The surface this nanobody covers is mostly β-strand, with exposed backbone available for hydrogen bonds and a mix of lysines and aliphatic side chains, next to a short helix. It belongs to a PepSY domain-containing protein from Pseudoalteromonas.

Target sequence: MRLQLTLLALILAFASSVADANSRNDKNVKTITKKEAVSLALDKYAGKTLKISEENQFFVVRILQPDGRIVDLKVNKKTGEVNKD

Starting nanobody (VHH, 123 residues): EVQLLESGGGEVQPGGSLRLSCAASGFTVEDEAVSWYRQAPGKQREWVSTIFIPDGTDYAESVKGRFTISRDNAKNTLYLQMSSLRAEDTAVYYCATINIKRLGRSWGDEDYWGQGTLVTVKP

Backbone model:
């Protein structure tokens, strides 16, 4: 049955197109400013900011925590993801 | 090279006002917490005030309501506005970058100090 084979081919082509469209939606990411990086770091780790420095892919934010401990945090310039250094 | 240069000290009567300046080079005052300290003759150096990133401030209890720390990012300069001055405020005033130590860690090991500026409040 030629009609059934044609419908199967269309379904496979449609699935491939959907996968491609999903991969393209993530390319418009704004670069995070120093002020935004400090805010994102403080949202995860309460305290007072002592220093911010800039590297190629990250801001490094130094925070004095309420208990007196000091932590350095890497904030990804593109995603805003905050990780301990 | 980090350098800090204090100015604006002088002699003043009780109740008077002075503004101290701290000109910074080798770092951006917008990106680091900076503090004022003072040392009276024969006494230990004491913390006066800190300005944090982006703009939080904190003060020693003895100066709250009388002193104001600020910065001018365009001039890369910090200020300490002192008012209602008292004889006990007589000291050499220093600005310093990060001077915070905690439990033997090295977090404050890279502190830089200016040469100081003398404030004399007549008795």
């Amino acid at each position: 049955m030629r009609l059934q084979l044609t419908l199967l081919a269309l379904i496979l082509a449609f699935a491939s197109s959907v996968a491609d469209a999903n991969s393209r939606n993530d390319k418009n990411v704004k670069t995070i400013t120093k002020k935004e990086a400090v805010s994102l770091a403080l949202d995860k780790y309460a305290g007072k900011t002592l220093k911010i420095s800039e590297e190629n892919q990250f801001f490094v934010v130094r925070i004095l925590q309420p208990d007196g401990r000091i932590v350095d945090l890497k904030v990804n310039k593109k995603t805003g993801e905050v990780n301990k250094d | 090279e980090v350098q800090l240069l204090e100015s604006g000290g002088g002699e003043v009567q009780p109740g008077g006002s002075l503004r101290l300046s701290c000109a910074a080079s080798g770092f951006t005052v917008e990106d680091e917490a900076v503090s004022w300290y003072r040392q009276a003759p024969g006494k230990q150096r004491e913390w006066v005030s800190t300005i944090f990133i982006p703009d939080g401030t904190d003060y020693a209890e003895s100066v709250k309501g009388r002193f104001t720390i600020s910065r001018d990012n365009a001039k890369n300069t910090l200020y300490l506005q002192m008012s209602s001055l008292r004889a006990e405020d007589t000291a050499v005033y220093y600005c310093a970058t990060i001077n915070i130590k905690r439990l033997g860690r090295s977090w404050g090991d890279e502190d830089y100090w200016g040469q100081g500026t003398l404030v004399t409040v007549k008795p």

All structures here are computed, so every contact and binding outcome is a prediction rather than a measurement. Numbering runs sequentially along each chain and follows no antibody scheme.

All three binding loops reach the target at the start. In CDR1, binder D31 and E32 form salt bridges with target K34 and K51, while the backbones of binder D31 and A33 pair with target I52 and L50. In CDR2, binder F52 rests against target K48 and L50, and binder I53 pairs its backbone with target T49. In CDR3, binder W107 leans on target I70.

Each design makes replacements in the current lead, the best binder so far, beginning with the starting sequence.

## Design 1: F52E/I53Y

Problem: Is the nanobody a worse binder after F52E/I53Y?

Solution: Yes, it is predicted to bind worse. Binder E52 gains a salt bridge with target K48 but gives up the phenylalanine's contact with target L50. Binder Y53 loses the backbone pairing with target T49 and lies against the helix at target K34, K35 and V38. The pose shifts, and the new contacts apparently fail to make up for the old ones.

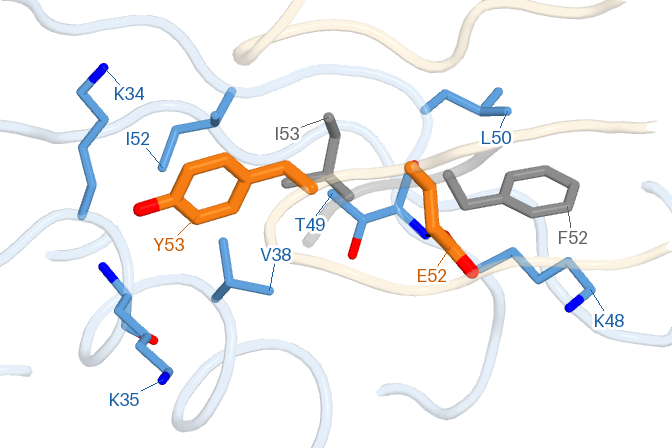
F52E/I53Y, with old side chains in gray, new ones in orange and target residues, including K35, K48 and T49, in blue. Each close-up shows one of several predicted models, with close polar atoms joined by dashes; the description keeps to bonds found in a majority of the models.

## Design 2: D31K/I53T

Problem: Does D31K/I53T help or hurt?

Solution: It hurts predicted binding badly. No reliable pose emerges, so there are no new contacts to read. Putting lysine where binder D31 pairs with target K34 plausibly turns attraction into repulsion, though the more polar threonine at binder position 53 may contribute.

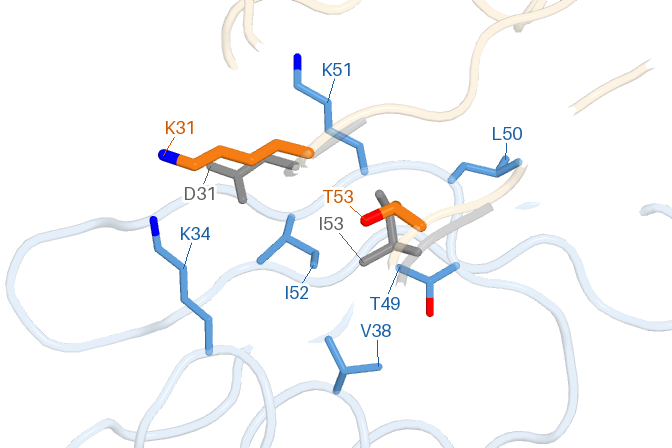
D31K/I53T with target K34, T49 and I52.

## Design 3: F52E/W107I

Problem: What's the call on F52E/W107I: keep, cut or indifferent?

Solution: Cut; modeled binding worsens sharply. In a shifted pose, binder E52 and D58 both form salt bridges with target K48. However, binder position 52 again leaves target L50, and the smaller I107 loses the tryptophan's hold on target I70. Exposed charge pairs seem a poor trade for these nonpolar contacts.

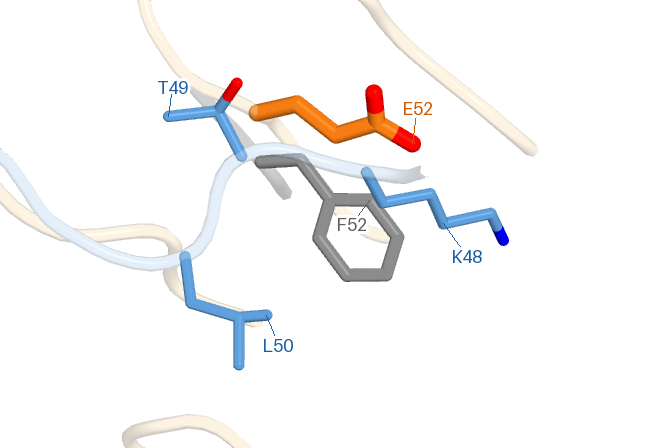
F52E beside target K48, T49 and L50.

## Design 4: I53V

Problem: What should we expect I53V to do to binding strength, if anything?

Solution: It is predicted to strengthen binding, and this design becomes the current lead. Valine keeps both the backbone hydrogen bond and the packing that isoleucine has with target T49. Both residues are β-branched, a shape that suits strand pairing, and valine is one carbon smaller. The unchanged contacts don't explain the gain.

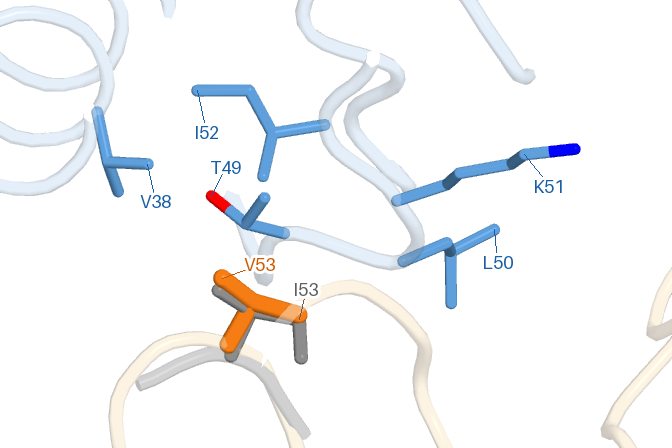
I53V with target V38 and the strand from T49 to I52.

## Design 5: D109Y

Problem: What's the binding verdict on D109Y?

Solution: Indifferent: no real change is predicted, so the current lead stays. Binder D109 in CDR3 has no lasting partner, and the tyrosine only grazes target Q4 and I70. The pose shifts and binder W107 settles against target I70 and D72, without a net benefit.

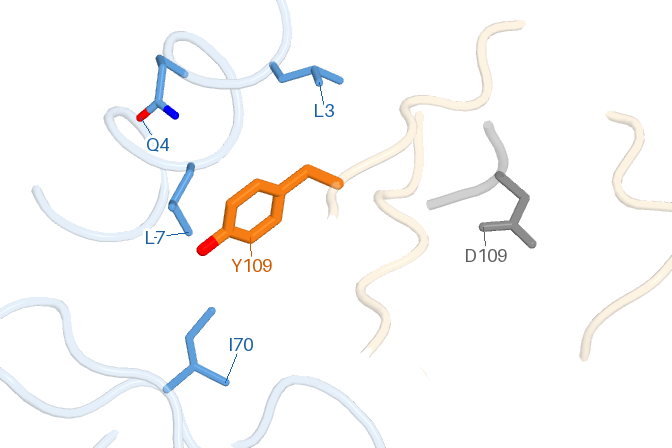
D109Y near target Q4, L7 and I70, with the old binder laid onto the new pose.

## Design 6: P54K

Problem: Will P54K let the binder engage the target more strongly?

Solution: No, less strongly in the prediction. Binder P54 just brushes target V38, whereas lysine lies against it and hydrogen-bonds to target S39 as the pose shifts. Those added contacts don't account for a loss. One possibility is that proline's rigid ring helps shape CDR2 in a way lysine cannot.

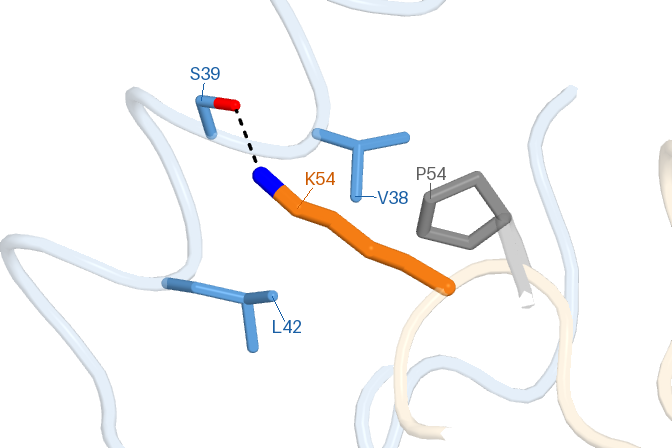
P54K beside target V38, S39 and L42.

## Design 7: D31L/I98F

Problem: Does D31L/I98F make a worse binder than the current lead?

Solution: Yes, it is predicted to bind far worse. Binder L31 keeps the backbone bond to target I52 and still touches target K34, but cannot form the salt bridge. Binder F98 reaches target L50, where isoleucine has no stable contact, and the pose moves. The lost charge pair is a likely cause, although the bulkier CDR3 residue could also matter.

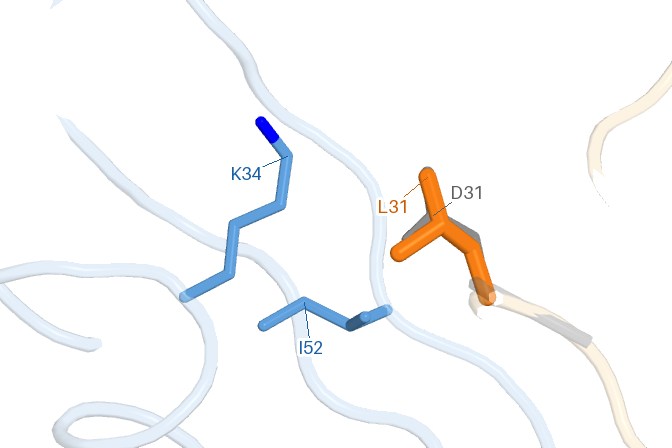
D31L with target K34 and I52.

## Design 8: P54N/I100V

Problem: Is P54N/I100V a help or a hindrance?

Solution: Neither; computed binding is about the same, and both replacements are left behind. Binder N54 trades proline's light touch on target V38 for contact with target L42. Binder V100 meets target L50 and I70, where isoleucine has no consistent partner. Extra contacts need not add up to a better design.

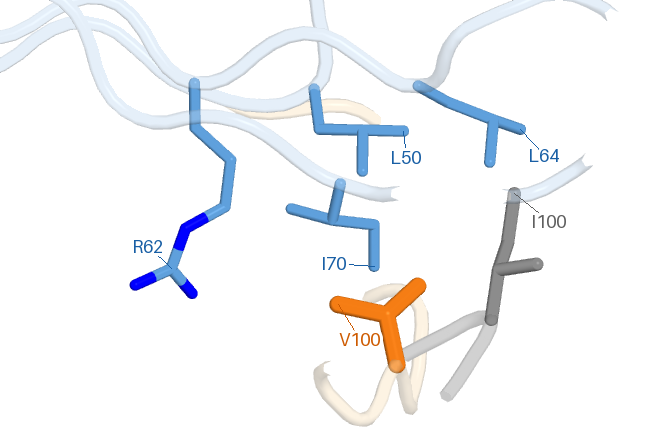
I100V among target L50, R62, L64 and I70.

## Design 9: G56R/D109Y

Problem: Should we keep G56R/D109Y, cut it or call it even?

Solution: Keep; predicted binding improves, and the current lead now carries I53V/G56R/D109Y. Neither old residue has a stable target contact. Now binder R56 lies along target K48 despite their like charges, and binder Y109 sits against target L7 and I70. In the shifted pose, binder framework residue Y37 meets target T6 and A9 on the N-terminal helix and hydrogen-bonds to the T6 backbone.

D109Y alone makes no real difference, so the gain appears to need G56R, by itself or in combination. The broader footprint may outweigh the repulsion.

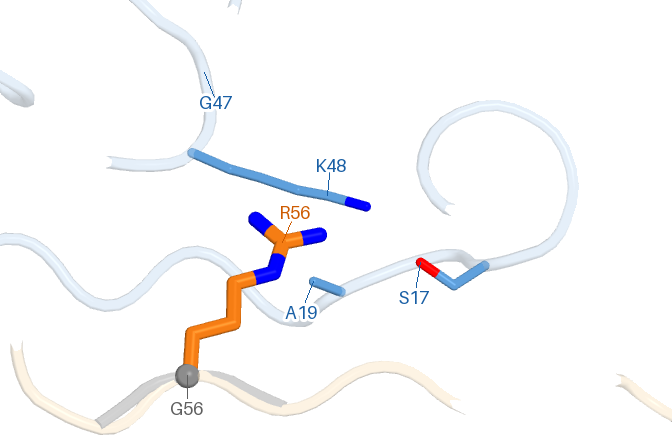
G56R near target S17, A19, G47 and K48, with the old binder laid onto the new pose.

## Design 10: V53F/N99Y

Problem: How would we expect V53F/N99Y to affect binding?

Solution: The prediction is weaker binding. Like tyrosine before it, binder F53 lies against target K34, K35, V38 and I52 and abandons the backbone bond to target T49. Its neighbors suffer too: binder F52 loses target L50, and binder P54 loses target V38. Binder Y99 drops asparagine's faint contact with target K51. The disturbed CDR2 looks the likelier cause.

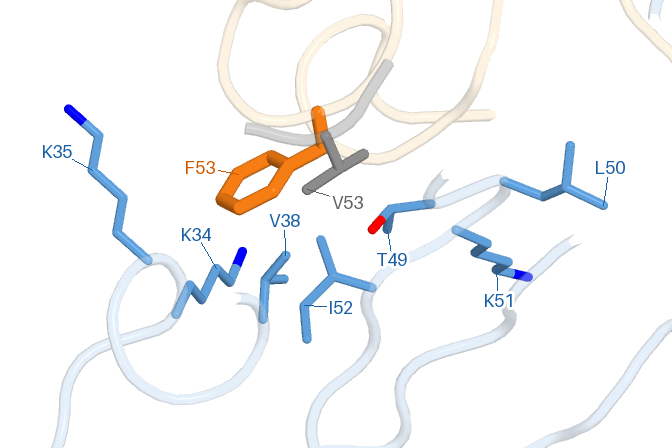
V53F with target K34, K35, V38, T49 and I52.

## Design 11: R102F

Problem: What's the verdict on R102F?

Solution: Unfavorable: modeled binding is weaker. Neither arginine nor phenylalanine at this CDR3 position holds on to the target, so local contacts offer no explanation. Elsewhere, binder Y37 loses its hydrogen bond to target T6, and binder Y37 and W47 both leave target A9, which suggests an indirect effect.

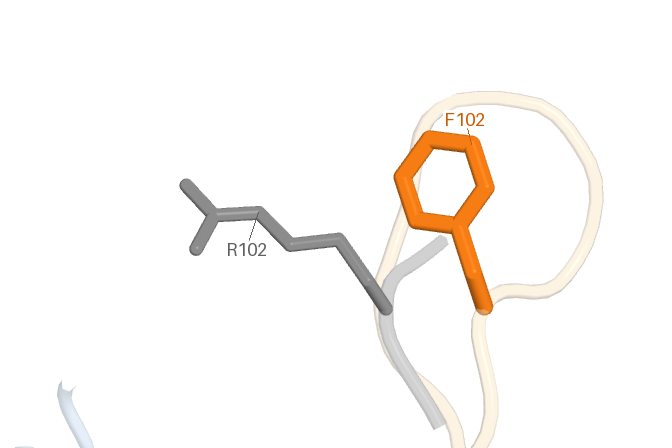
R102F, with no target residue close enough to be drawn.

## Design 12: P54L/R56E

Problem: Will P54L/R56E give the binder a firmer grip?

Solution: No, a looser one is predicted. Binder L54 touches target K35 and V38 just as proline does, and binder E56 replaces the like-charge encounter with a salt bridge to target K48. Yet the pose shifts and binder Y37 comes away from the target's N-terminal helix. A locally attractive charge pair may cost more elsewhere, or the missing proline may be responsible.

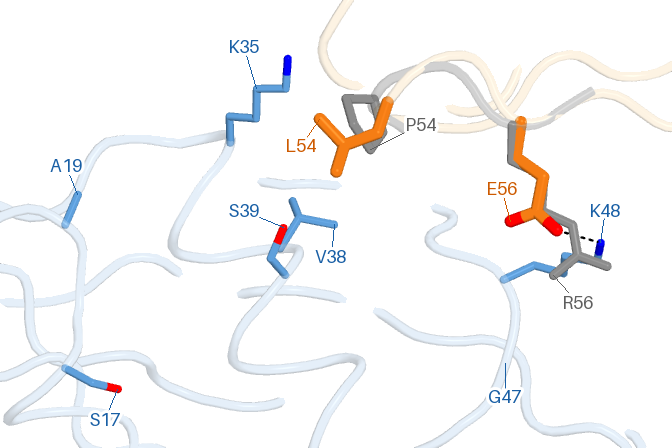
P54L/R56E with target K35, V38 and K48.

## Design 13: A33F/W107I

Problem: Is binding worse after A33F/W107I?

Solution: Yes, far worse in the prediction. Binder F33 still touches target L50 but loses alanine's backbone bond to it, perhaps because the ring holds the strands apart. Binder I107 keeps neither of tryptophan's contacts with target I70 and D72. The pose shifts and binder Y37 also disengages. Either replacement could drive the loss.

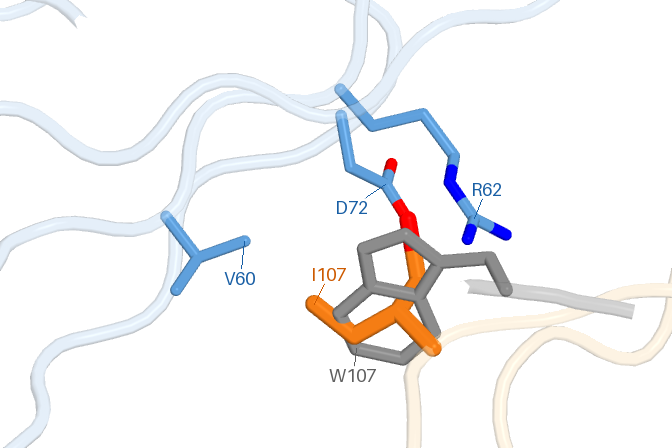
W107I near target V60, R62 and D72, with the old binder laid onto the new pose.

## Design 14: D58E

Problem: Does D58E help or hurt?

Solution: Neither; predicted binding holds level, and the current lead keeps its aspartate. The longer glutamate preserves the salt bridge with target K48 and rests against that lysine instead of target A13. Binder Y37 loses its packing against target T6, and binder D111 its hydrogen bond to target L3. Either acid seems able to serve here.

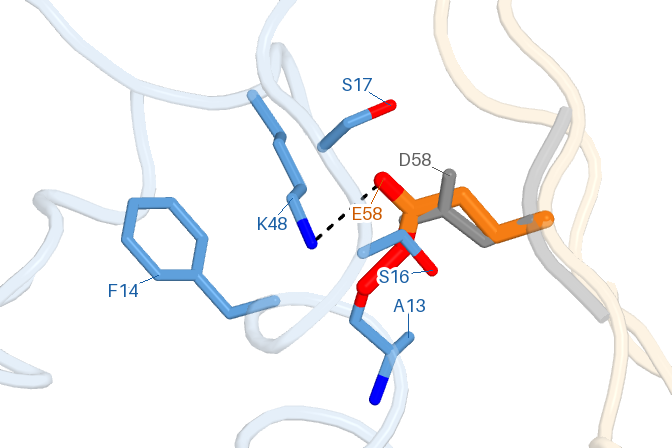
D58E with target A13, S17 and K48.

## Design 15: F52M/Y59F

Problem: Keep, cut or indifferent on F52M/Y59F?

Solution: Cut; computed binding worsens. In the current lead, binder F52 spans target L10, K48, T49 and L50, linking helix and strand. Methionine retains only target K48, and binder D111 loses its bond to target L3. Binder position 59 has no regular contact either way, which points toward the lost ring at 52: a flexible nonpolar chain may not cover the same surface.

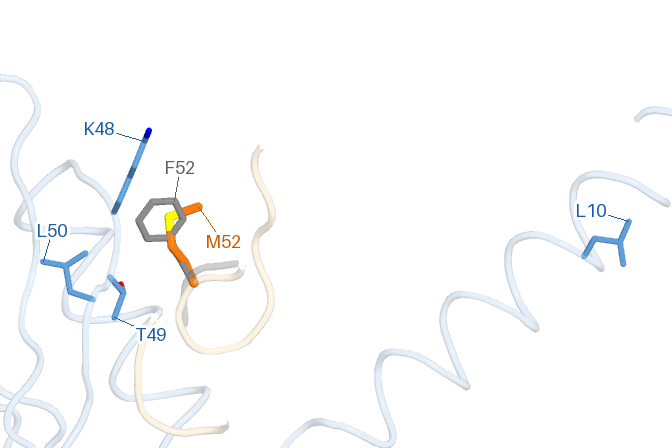
F52M with target L10, K48, T49 and L50.

## Design 16: V53W/W107L

Problem: What, if anything, should V53W/W107L do to binding strength?

Solution: It is expected to weaken binding greatly. Binder W53 follows the other aromatics tried there, meeting the helix around target K35 and losing the backbone bond to target T49. Binder L107 only skims target I70, where tryptophan covers target I70 and D72. Binder Y37 loses its contacts as the pose shifts, so the damage is probably spread across the interface.

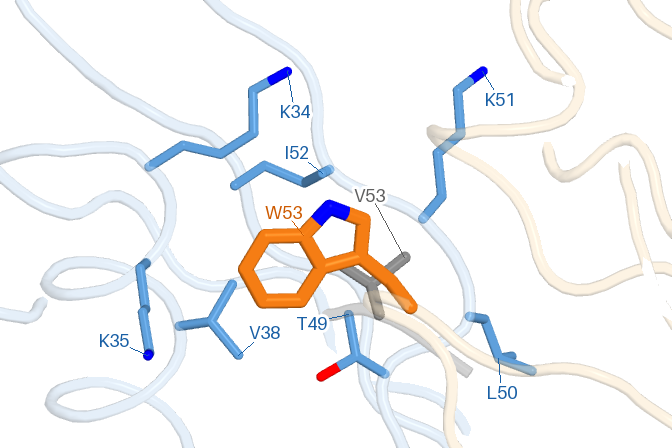
V53W with target K34, K35, V38, T49 and I52.

## Design 17: F52R/I98V

Problem: How does the binding verdict fall on F52R/I98V?

Solution: Unfavorable: predicted binding is much weaker. Of phenylalanine's partners, binder R52 keeps only target K48, itself positively charged. The shorter binder V98 loses isoleucine's contacts with target T6 and L7, and binder Y37 leaves the same helix in a shifted pose. Both replacements remove nonpolar packing, so both may contribute.

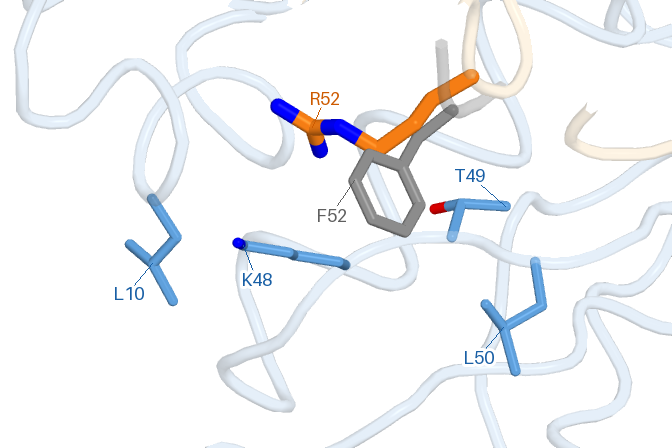
F52R beside target L10, K48, T49 and L50.

## Design 18: D111E

Problem: Will D111E let the binder hold the target more strongly?

Solution: No, about as strongly in the prediction, so it is not carried forward. Binder D111 touches target L3 and hydrogen-bonds to its backbone, while glutamate finds no lasting partner. Binder Y37 also loses target T6, and binder F52 loses target L10. These contacts near the target's N-terminus may be fairly dispensable.

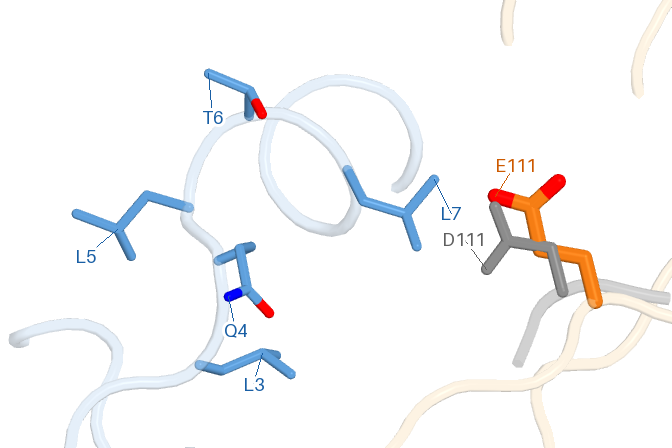
D111E beside target residues L3 through L7.

## What this target wants

The best design overall is design 9, which carries I53V/G56R/D109Y. It is predicted to bind better than the start, and its interface is modeled with confidence.

Final sequence: EVQLLESGGGEVQPGGSLRLSCAASGFTVEDEAVSWYRQAPGKQREWVSTIFVPDRTDYAESVKGRFTISRDNAKNTLYLQMSSLRAEDTAVYYCATINIKRLGRSWGYEDYWGQGTLVTVKP

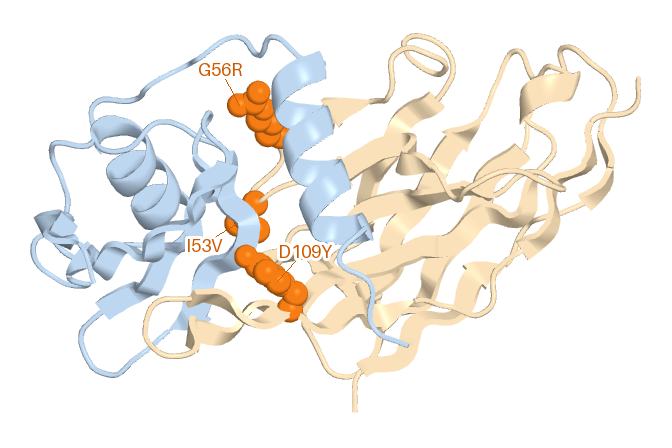
The whole final complex, with the target in pale blue, the binder in pale orange and side chains that differ from the start as orange spheres.

The predictions favor a binder that pairs its backbone with target T49, L50 and I52, using binder positions 53, 33 and 31. That means a compact valine at 53, alanine at 33, and acids at 31 and 32 facing target K34 and K51, although 32 is never varied. They also favor aromatic cover, with binder F52 over target K48 and L50 and binder W107 over target I70 and D72. Every design that replaces binder D31, A33, F52 or W107 fares worse, but always with a second replacement, so their individual importance is inferred.

Around that core, the predictions favor binder R56 together with Y109, in a pose that brings the framework against the target's N-terminal helix. Binder P54 and R102 are worth retaining, while positions 58 and 111 accept either acid.

They argue against aromatic bulk at binder positions 33 and 53, aliphatic substitutes for W107, and giving up the negative charge at 31. They also discourage chasing target K48 with extra acids: glutamate at binder position 52 or 56 forms the salt bridge, yet each design carrying it has weaker predicted binding.